# Antibody Fv designs against phosphocarrier protein HPr

Target, phosphocarrier protein HPr: MLEESVTIINKLGLHARAAGKLVETTSRFSCDVTIEKDGRNVDGKSIMAMMMLAAGKGTDITIKTNGEDEEDAIKAIIALINERFGEDE

Starting Fv, numbered sequentially along each chain: VH: QVQLVQSGAEVKKPGASVKVSCKASGYTFDNNLVHWVRQAPGQGLEWMGRINVYYGYTKYAPRLQDRVTMTRDTSTSTVYMELSSLRSEDTAVYYCARRDIGYGDTNKDNMYWGQGTTVTVSS VL: DVVMTQSPLSLPVTLGQPASISCKSSQSLVSSLGNNWLNWFQQRPGQSPRRLIYKASNRQSGVPDRFSGSGSGTDFTLKISRVEAEDVGVYYCMQTMHSPNTFGQGTRLEIK

This is the structural model for those sequences.
Amino acid sequence: MLEESVTIINKLGLHARAAGKLVETTSRFSCDVTIEKDGRNVDGKSIMAMMMLAAGKGTDITIKTNGEDEEDAIKAIIALINERFGEDE
Amino acid sequence: QVQLVQSGAEVKKPGASVKVSCKASGYTFDNNLVHWVRQAPGQGLEWMGRINVYYGYTKYAPRLQDRVTMTRDTSTSTVYMELSSLRSEDTAVYYCARRDIGYGDTNKDNMYWGQGTTVTVSS
Amino acid sequence: DVVMTQSPLSLPVTLGQPASISCKSSQSLVSSLGNNWLNWFQQRPGQSPRRLIYKASNRQSGVPDRFSGSGSGTDFTLKISRVEAEDVGVYYCMQTMHSPNTFGQGTRLEIK
């Protein structure tokens, strides 16, 4: 299992479009993906769960990947977050 | 439905290389892992490796890692497996198996197999 | 490598009777979300394999309900409630939790 903390840096945070892109990315991997915020762990492949996190700009979250492609998964997820989910701001 | 069509049978000499193709046709889902599995005559299934078609990331079985290469061409919906430095022990039927990974909450997990490609390595 | 051990390796069965195949892994296949990454495949004579069961207990679409999978962690079972003539073939378990992915040795099911 791999685990890495990251800060949400896009202006609107983990809103509907960003949550959609996150789930699109996590869903490209066979391993389990778990997102932790404020001690709450949710399924990183669930669009409903991602939207319910309500992670705004400046929020720290922890990405956890567990399975045969966990290394590939965590790299792709961190990259997506650090590029602001493809948003200009 | 999705259909995986592999390239035809090959006869090779020891030391040569073989490249087997696996083309998806019909309804295609671009979020998939393609596994390569081989079966020597009278033997069980052996996992060789897989490729994530979207990212191109590969993972190979350690005992084949220095001889196997998997690639894809997304414009033709085709994946390739190349095995070099062939030995008689590499005589087998080679299968591609495509696993569609679900999106979001759907949890879809469909799997399709190619018809197999016989590779014979003999002097 | 995770070793997958099937038993029995040969399974003669009378038509209409139940059949059971065991698969044991050298490491746990349960993930952090509670998924068991264990698959069952059937290979009929002269054919490509097909998946019967994924995530230990989920039946693939189009697979008859006489096939069921159970188990968790390291111990898994495929059951056929009433064996039919078309069930002749070799059955494999495969784990996809750990790299490299690995198969069991296969169980040959025959009608006696």
């Amino acid at each position: 299992m791999l685990e890495e903390s990251v800060t949400i840096i896009n202006k609107l945070g983990l809103h509907a479009r960003a949550a959609g892109k996150l789930v699109e990315t996590t869903s490209r991997f066979s391993c389990d993906v778990t997102i932790e915020k404020d001690g709450r762990n949710v399924d990183g492949k669930s669009i409903m769960a991602m939207m319910m996190l309500a992670a705004g700009k400046g929020t720290d979250i922890t990405i956890k990947t567990n399975g045969e492609d966990e290394e590939d998964a965590i790299k792709a997820i961190i990259a997506l977050i650090n590029e602001r989910f493809g948003e200009d701001e | 439905q999705v259909q995986l069509v592999q390239s035809g049978a090959e006869v090779k000499k020891p030391g040569a290389s073989v490249k087997v193709s696996c083309k998806a046709s019909g309804y295609t889902f671009d979020n998939n892992l393609v596994h390569w599995v081989r079966q020597a005559p009278g033997q069980g299934l052996e996992w060789m490796g897989r490729i994530n078609v979207y990212y191109g990331y590969t993972k190979y079985a350690p005992r084949l890692q220095d001889r196997v290469t998997m690639t894809r061409d997304t414009s033709t919906s085709t994946v390739y497996m190349e095995l070099s430095s062939l030995r008689s022990e590499d005589t087998a039927v080679y299968y591609c198996a495509r696993r569609d990974i679900g999106y979001g909450d759907t949890n879809k997990d469909n799997m399709y197999w190619g018809q197999g490609t016989t590779v014979t390595v003999s002097s | 490598d995770v070793v997958m051990t099937q038993s029995p390796l040969s399974l003669p069965v009378t038509l209409g009777q139940p059949a059971s195949i065991s698969c044991k892994s050298s490491q746990s296949l349960v993930s952090s979300l509670g998924n068991n990454w264990l698959n069952w495949f059937q290979q009929r004579p002269g054919q490509s394999p097909r998946r019967l069961i994924y995530k230990a207990s989920n039946r693939q679409s189009g697979v008859p309900d006489r096939f069921s999978g159970s188990g968790s962690g390291t111990d898994f079972t495929l059951k056929i409630s009433r064996v039919e003539a078309e069930d002749v073939g070799v059955y494999y378990c495969m784990q996809t939790m750990h790299s490299p992915n690995t198969f069991g040795q296969g169980t040959r099911l025959e009608i006696k």

All structures and binding changes are computed predictions, not measurements.

## 1. H:Tyr55Arg, L:Asn35His

In the starting template, heavy-chain H:Tyr55 lies against target Arg28, Phe29 and Ala76, and light-chain L:Asn35 hydrogen-bonds to Asp32 (target residues carry no prefix). The predicted verdict on H:Tyr55Arg with L:Asn35His is a severely impaired binder. No reliable pose emerges. Replacing an aromatic ring with a positive charge beside Arg28 may be responsible, but neither mutation is isolated.

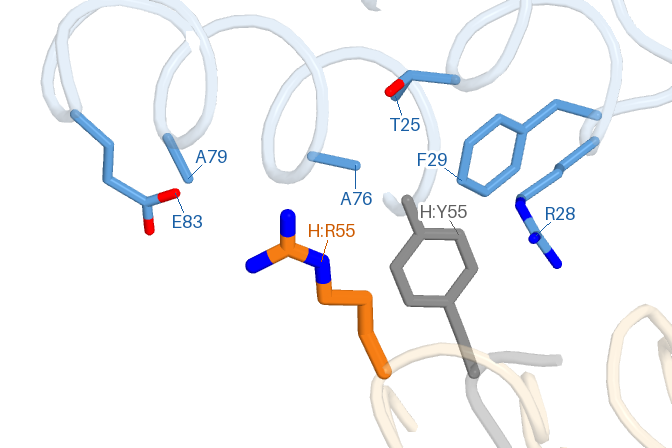
H:Tyr55Arg near Arg28, Phe29 and Ala76, with the old side chain gray, the new one orange and target residues blue. In every panel, a dashed line is a polar contact in that particular model; the text goes by what most predictions agree on, which may be fewer bonds.

## 2. H:Asp30Tyr, H:Asn31Asp, L:His98Lys

H:Asn31 hydrogen-bonds to the Ser27 backbone and contacts Arg28, while H:Asp30 grazes Arg28 and L:His98 grazes Glu68. Mutating all three gives a predicted hit comparable to the template, which stays. H:Tyr30 rests against Arg28, but H:Asp31 loses the backbone bond, so gains and losses may cancel.

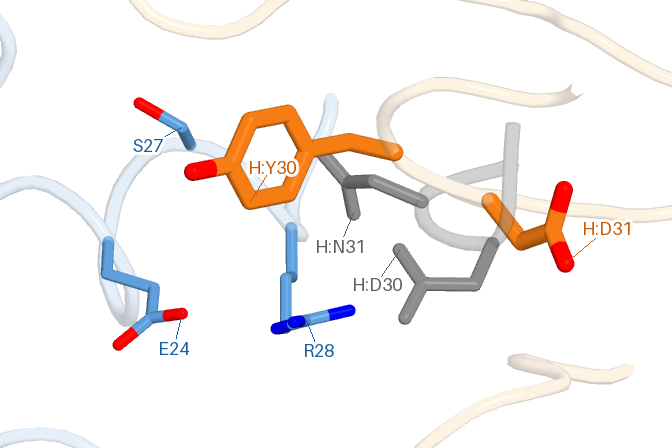
H:Asn31Asp and H:Asp30Tyr with Glu24, Ser27 and Arg28.

## 3. H:Gly102Tyr, L:Ser31His, L:Asn101Lys

L:Ser31 hydrogen-bonds to Asp32, while H:Gly102 and L:Asn101 skim Ser27 and Glu68, respectively. The mutated design is predicted to bind more loosely than the template. L:His31 meets Asn66, L:Lys101 bonds to the Glu68 backbone, and H:Tyr102 finds no lasting partner. Lost heavy-chain bonds to the Ser27 and Arg28 backbones may outweigh the gains.

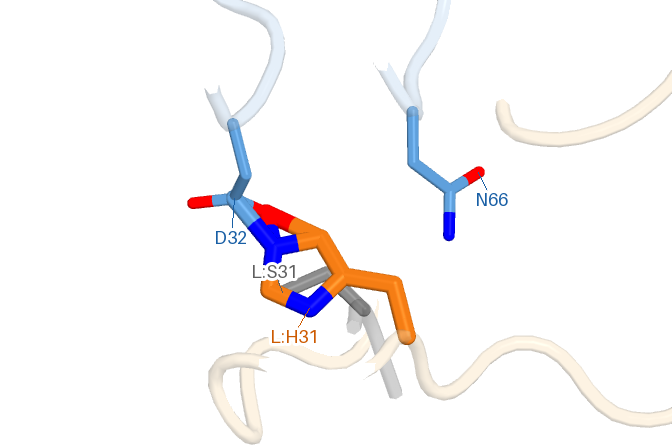
L:Ser31His with Asp32 and Asn66.

## 4. H:Tyr57Phe

H:Tyr57, in CDR-H2, sits against Phe29 and Asp72. Set against the template, H:Tyr57Phe shows superior predicted binding and is carried forward. The contacts are unchanged and do not explain the gain; removing the hydroxyl may make the ring easier to bury.

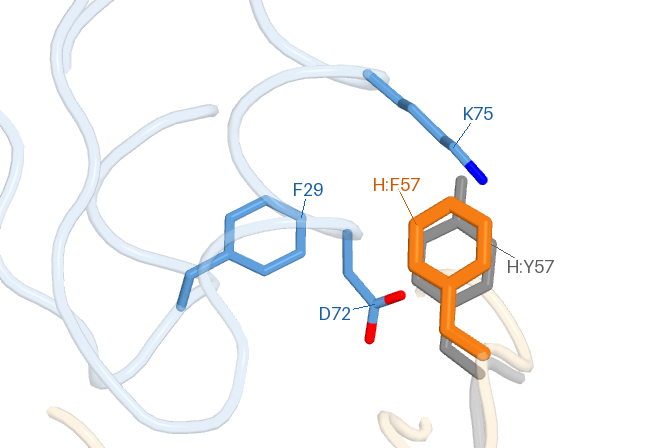
H:Tyr57Phe with Phe29, Asp72 and Lys75.

## 5. H:Arg50Asn, H:Lys59His, L:Trp37Tyr

H:Arg50 forms salt bridges with Glu68 and Asp72, H:Lys59 pairs with Glu71, and L:Trp37 contacts Ser30. The computed verdict on replacing them is an impaired binder. H:His59 hydrogen-bonds to Asp72 and L:Tyr37 to Ser30 and Asp32, but H:Asn50 hardly reaches Glu68. Removing two positive charges from this acidic patch probably costs more than the new bonds return.

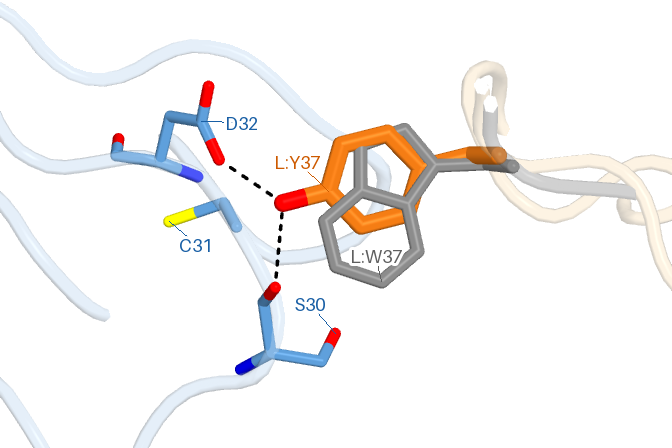
L:Trp37Tyr with Ser30, Cys31 and Asp32.

## 6. H:Tyr54Asp

H:Tyr54, in CDR-H2, leans on Arg28. With H:Tyr54Asp, the design is a far weaker predicted hit than the template. The aspartate keeps that contact and adds a salt bridge, while H:Ile101 loses Phe29. An exposed ion pair apparently cannot substitute for a broad aromatic surface against the arginine.

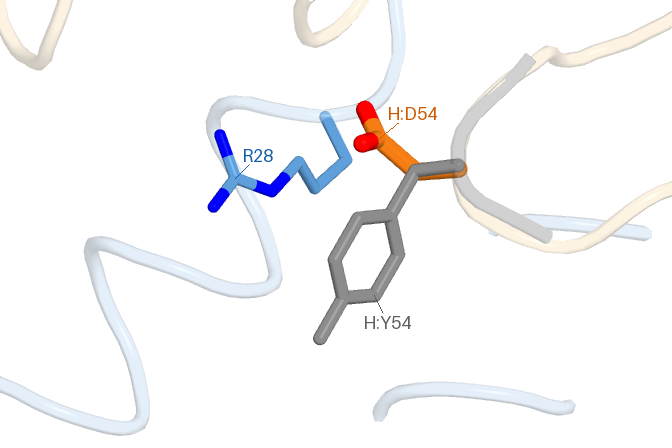
H:Tyr54Asp with Arg28.

## 7. H:Tyr55Asp

H:Tyr55Asp removes the ring that covers Arg28, Phe29 and Ala76. The design is predicted to bind far more loosely than the template, and its placement on the target is uncertain. A short, charged side chain probably suits this partly nonpolar site poorly.

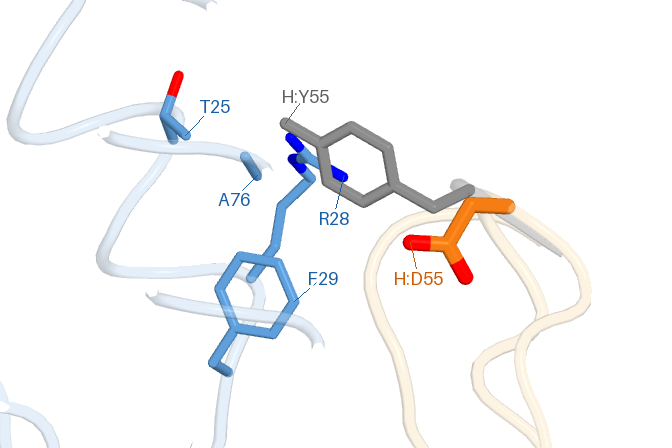
H:Tyr55Asp with Arg28, Phe29 and Ala76.

## 8. H:Gly104Trp, H:Asp105Trp, L:Ser31Tyr

The H:Gly104 backbone hydrogen-bonds to Ser27, H:Asp105 brushes Lys45 through Ile47, and L:Ser31 bonds to Asp32. With aromatics at all three positions, modelled binding is inferior to the template's. Neither tryptophan engages firmly, and L:Tyr31 trades Asp32 for Met1. The added bulk may shift the interface, since CDR-H2 also loses contacts with Arg28, Phe29 and Glu68.

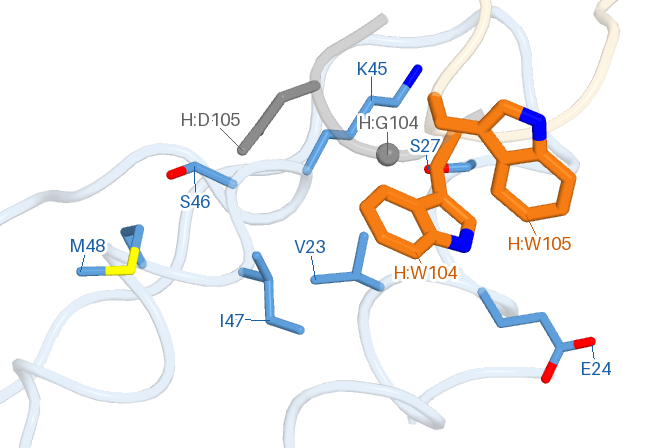
H:Gly104Trp and H:Asp105Trp with Val23, Ser27, Lys45 and Ser46.

## 9. H:Ile101Leu, L:Leu33Gln

H:Ile101 contacts Phe29, and L:Leu33 holds Asp32 through packing and a backbone hydrogen bond. The predicted verdict is an improved binder, and both mutations enter the template. H:Leu101 spans Arg28, Phe29 and Ser30, while L:Gln33 keeps Asp32 and adds hydrogen bonds to Thr34 and the Val33 backbone. Better nonpolar fit, polar pairing with the strand, or both may contribute.

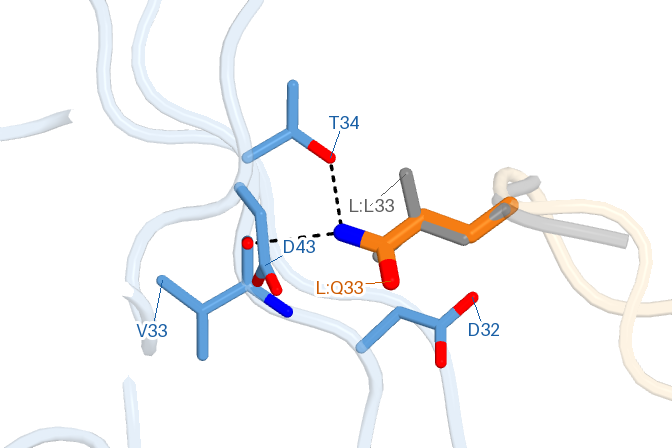
L:Leu33Gln with Asp32, Val33 and Thr34.

## 10. H:Asn32Ala, L:Ser32Ile, L:Trp37Tyr

H:Asn32 has no stable target partner, L:Ser32 bonds to Asp32 and Asn66, and L:Trp37 now only grazes Ser30 and Asp32. The triple mutant is a stronger predicted hit and becomes the template. L:Ile32 reaches Met1 and keeps the Asn66 bond, while H:Ala32 stays unengaged. L:Tyr37 hydrogen-bonds to the Ser30 and Asp32 backbones and the Asp32 side chain. Its hydroxyl plausibly helps, although the same bonds do not rescue design 5.

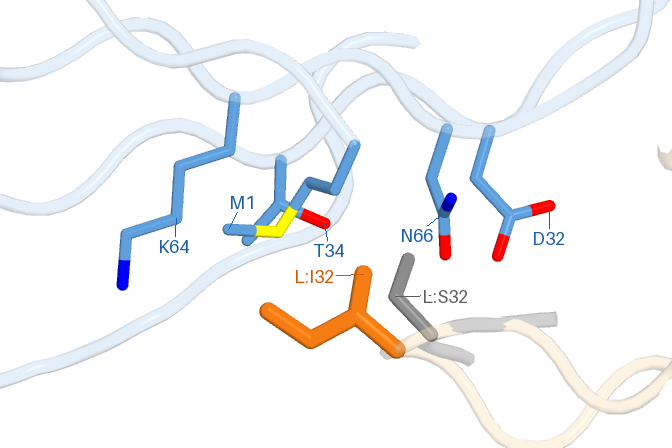
L:Ser32Ile with Met1, Asp32 and Asn66.

## 11. H:Asn31Ser

H:Asn31, in CDR-H1, bonds to the Ser27 backbone and contacts Arg28. H:Asn31Ser is predicted to bind about as tightly as the template and is not kept. Serine loses the bond and only skims Arg28, suggesting, as in design 2, that this bond is dispensable.

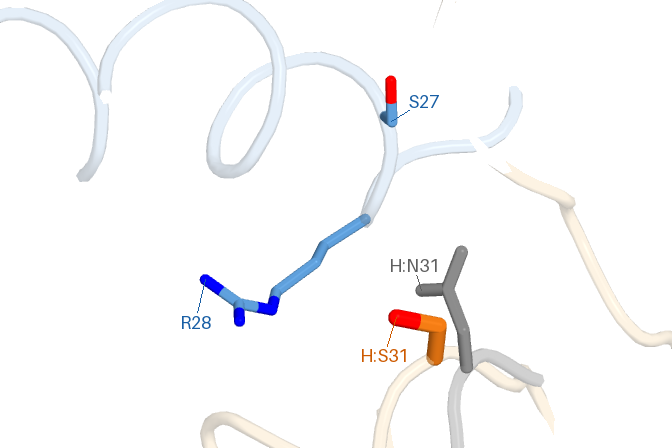
H:Asn31Ser with Ser27 and Arg28.

## 12. H:Tyr103Pro, H:Gly104Lys, L:Ser31Gly

H:Tyr103 covers Val23 and Glu24, H:Gly104 bonds to Ser27, and L:Ser31 bonds to Asp32. Predicted binding after these mutations is indistinguishable from that of the template, which stays. H:Pro103 contacts Val23 and Ser27, and H:Lys104 forms a salt bridge with Asp43 and a backbone bond with Lys45. Loss of the L:Ser31 bond and of H:Arg50 contacts with Glu68 and Asp69 may offset these gains.

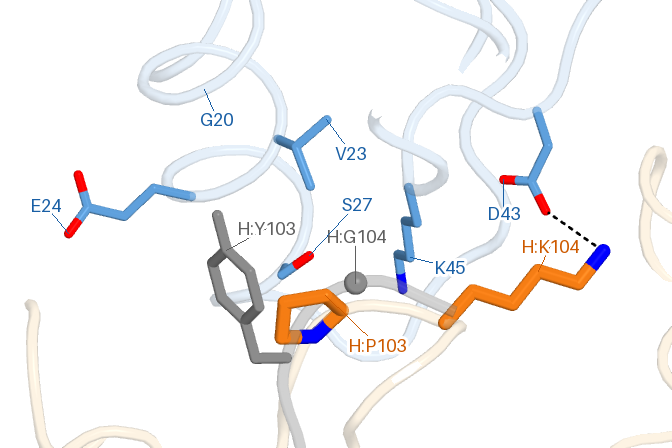
H:Tyr103Pro and H:Gly104Lys with Val23, Ser27, Asp43 and Lys45.

## 13. L:Asn101Tyr

L:Asn101, in CDR-L3, lightly touches Glu68. The computed verdict on L:Asn101Tyr is an impaired binder. Tyrosine hydrogen-bonds to Glu68, while H:Arg50 regains an Asp72 salt bridge but loses its Glu68 backbone bond and its packing against Glu68 and Asp69. A larger residue may crowd this site, consistent with the lysine in design 3.

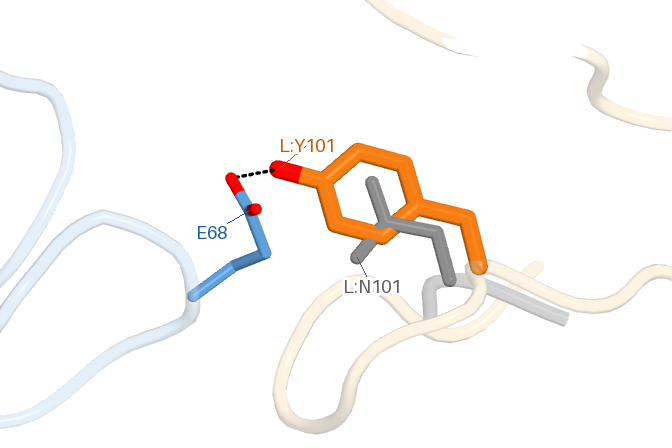
L:Asn101Tyr with Glu68.

## 14. H:Arg99Thr

H:Arg99, in CDR-H3, makes marginal contact with Ser30 and Glu68. H:Arg99Thr gives a predicted hit comparable to the template and is not adopted. Threonine makes no persistent contact, so the arginine probably contributes little here.

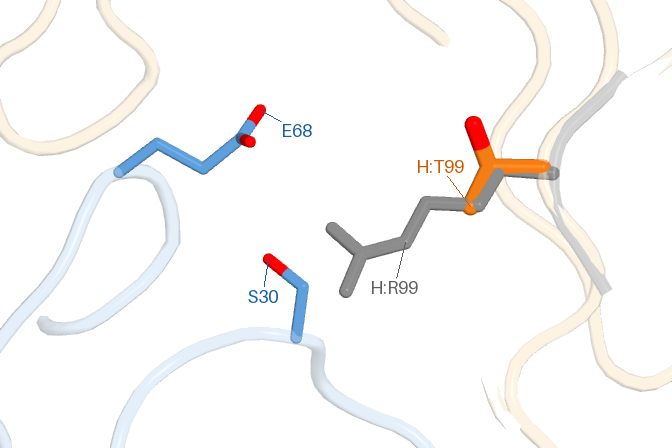
H:Arg99Thr with Ser30 and Glu68.

## 15. H:Leu33His, H:Tyr55Glu, H:Arg99Val

H:Tyr55 rests on Arg28 and Phe29; H:Leu33 and H:Arg99 brush Ser30 and Glu68, the former also Asp69. The mutated design is expected to bind more loosely than the template. H:Glu55 keeps both contacts and forms a salt bridge with Arg28, H:His33 bonds to Asp69, and H:Val99 is unengaged. Loss of the ring is a likely cause given designs 1 and 7, though it is not isolated here.

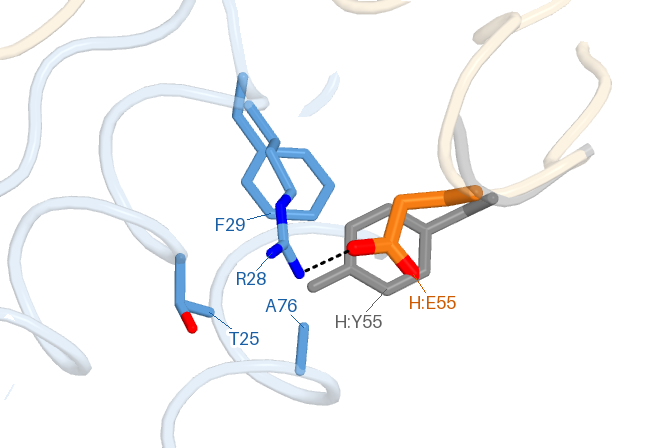
H:Tyr55Glu with Arg28, Phe29 and Ala76.

## 16. L:Gln33Leu

L:Gln33, in CDR-L1, hydrogen-bonds along Asp32, Val33 and Thr34. Set against the template, the reversion L:Gln33Leu shows inferior predicted binding. Leucine contacts Asp32 and Asp43 but makes none of these bonds, which supports a role for glutamine in the gain of design 9.

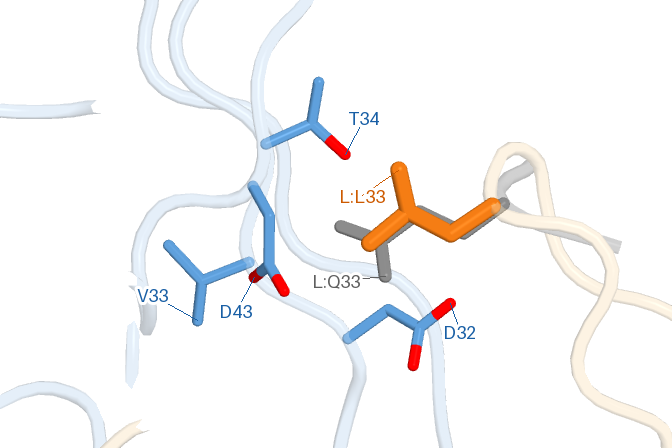
L:Gln33Leu with Asp32, Val33, Thr34 and Asp43.

## What the predictions favor

Design 10 is the best overall, with far better predicted binding than the start. It carries H:Asn32Ala, H:Tyr57Phe, H:Ile101Leu, L:Ser32Ile, L:Leu33Gln and L:Trp37Tyr.

Final Fv: VH: QVQLVQSGAEVKKPGASVKVSCKASGYTFDNALVHWVRQAPGQGLEWMGRINVYYGFTKYAPRLQDRVTMTRDTSTSTVYMELSSLRSEDTAVYYCARRDLGYGDTNKDNMYWGQGTTVTVSS VL: DVVMTQSPLSLPVTLGQPASISCKSSQSLVSIQGNNYLNWFQQRPGQSPRRLIYKASNRQSGVPDRFSGSGSGTDFTLKISRVEAEDVGVYYCMQTMHSPNTFGQGTRLEIK

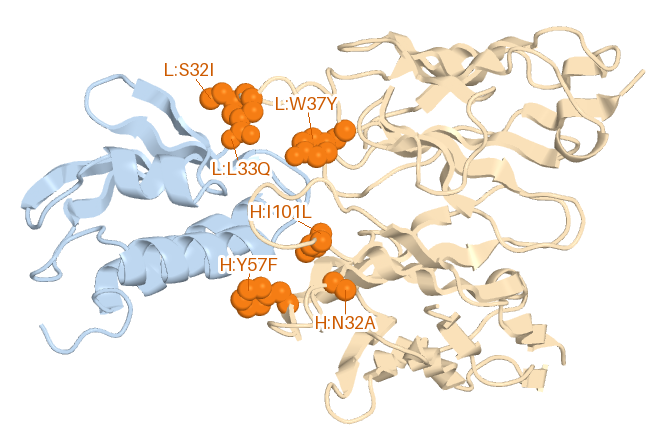
The final complex, with the target pale blue, the binder pale orange and side chains that differ from the start as orange spheres.

Around target Arg28 and Phe29, the predictions favor aromatic and nonpolar side chains: H:Tyr54, H:Tyr55, H:Phe57 and possibly H:Leu101. The acidic patch from Glu68 to Asp72 appears to want the positive charges of H:Arg50 and H:Lys59. The stretch from Ser30 to Thr34 suits hydrogen-bonding partners, most clearly L:Gln33 and perhaps L:Tyr37.

H:Asn31 and H:Arg99 tolerate smaller residues. The predictions disfavor charged replacements for H:Tyr54 or H:Tyr55, even those that form a salt bridge, and larger residues at L:Asn101. Less certainly, they also disfavor bulky rings at H:Gly104, H:Asp105 and L:Ser31.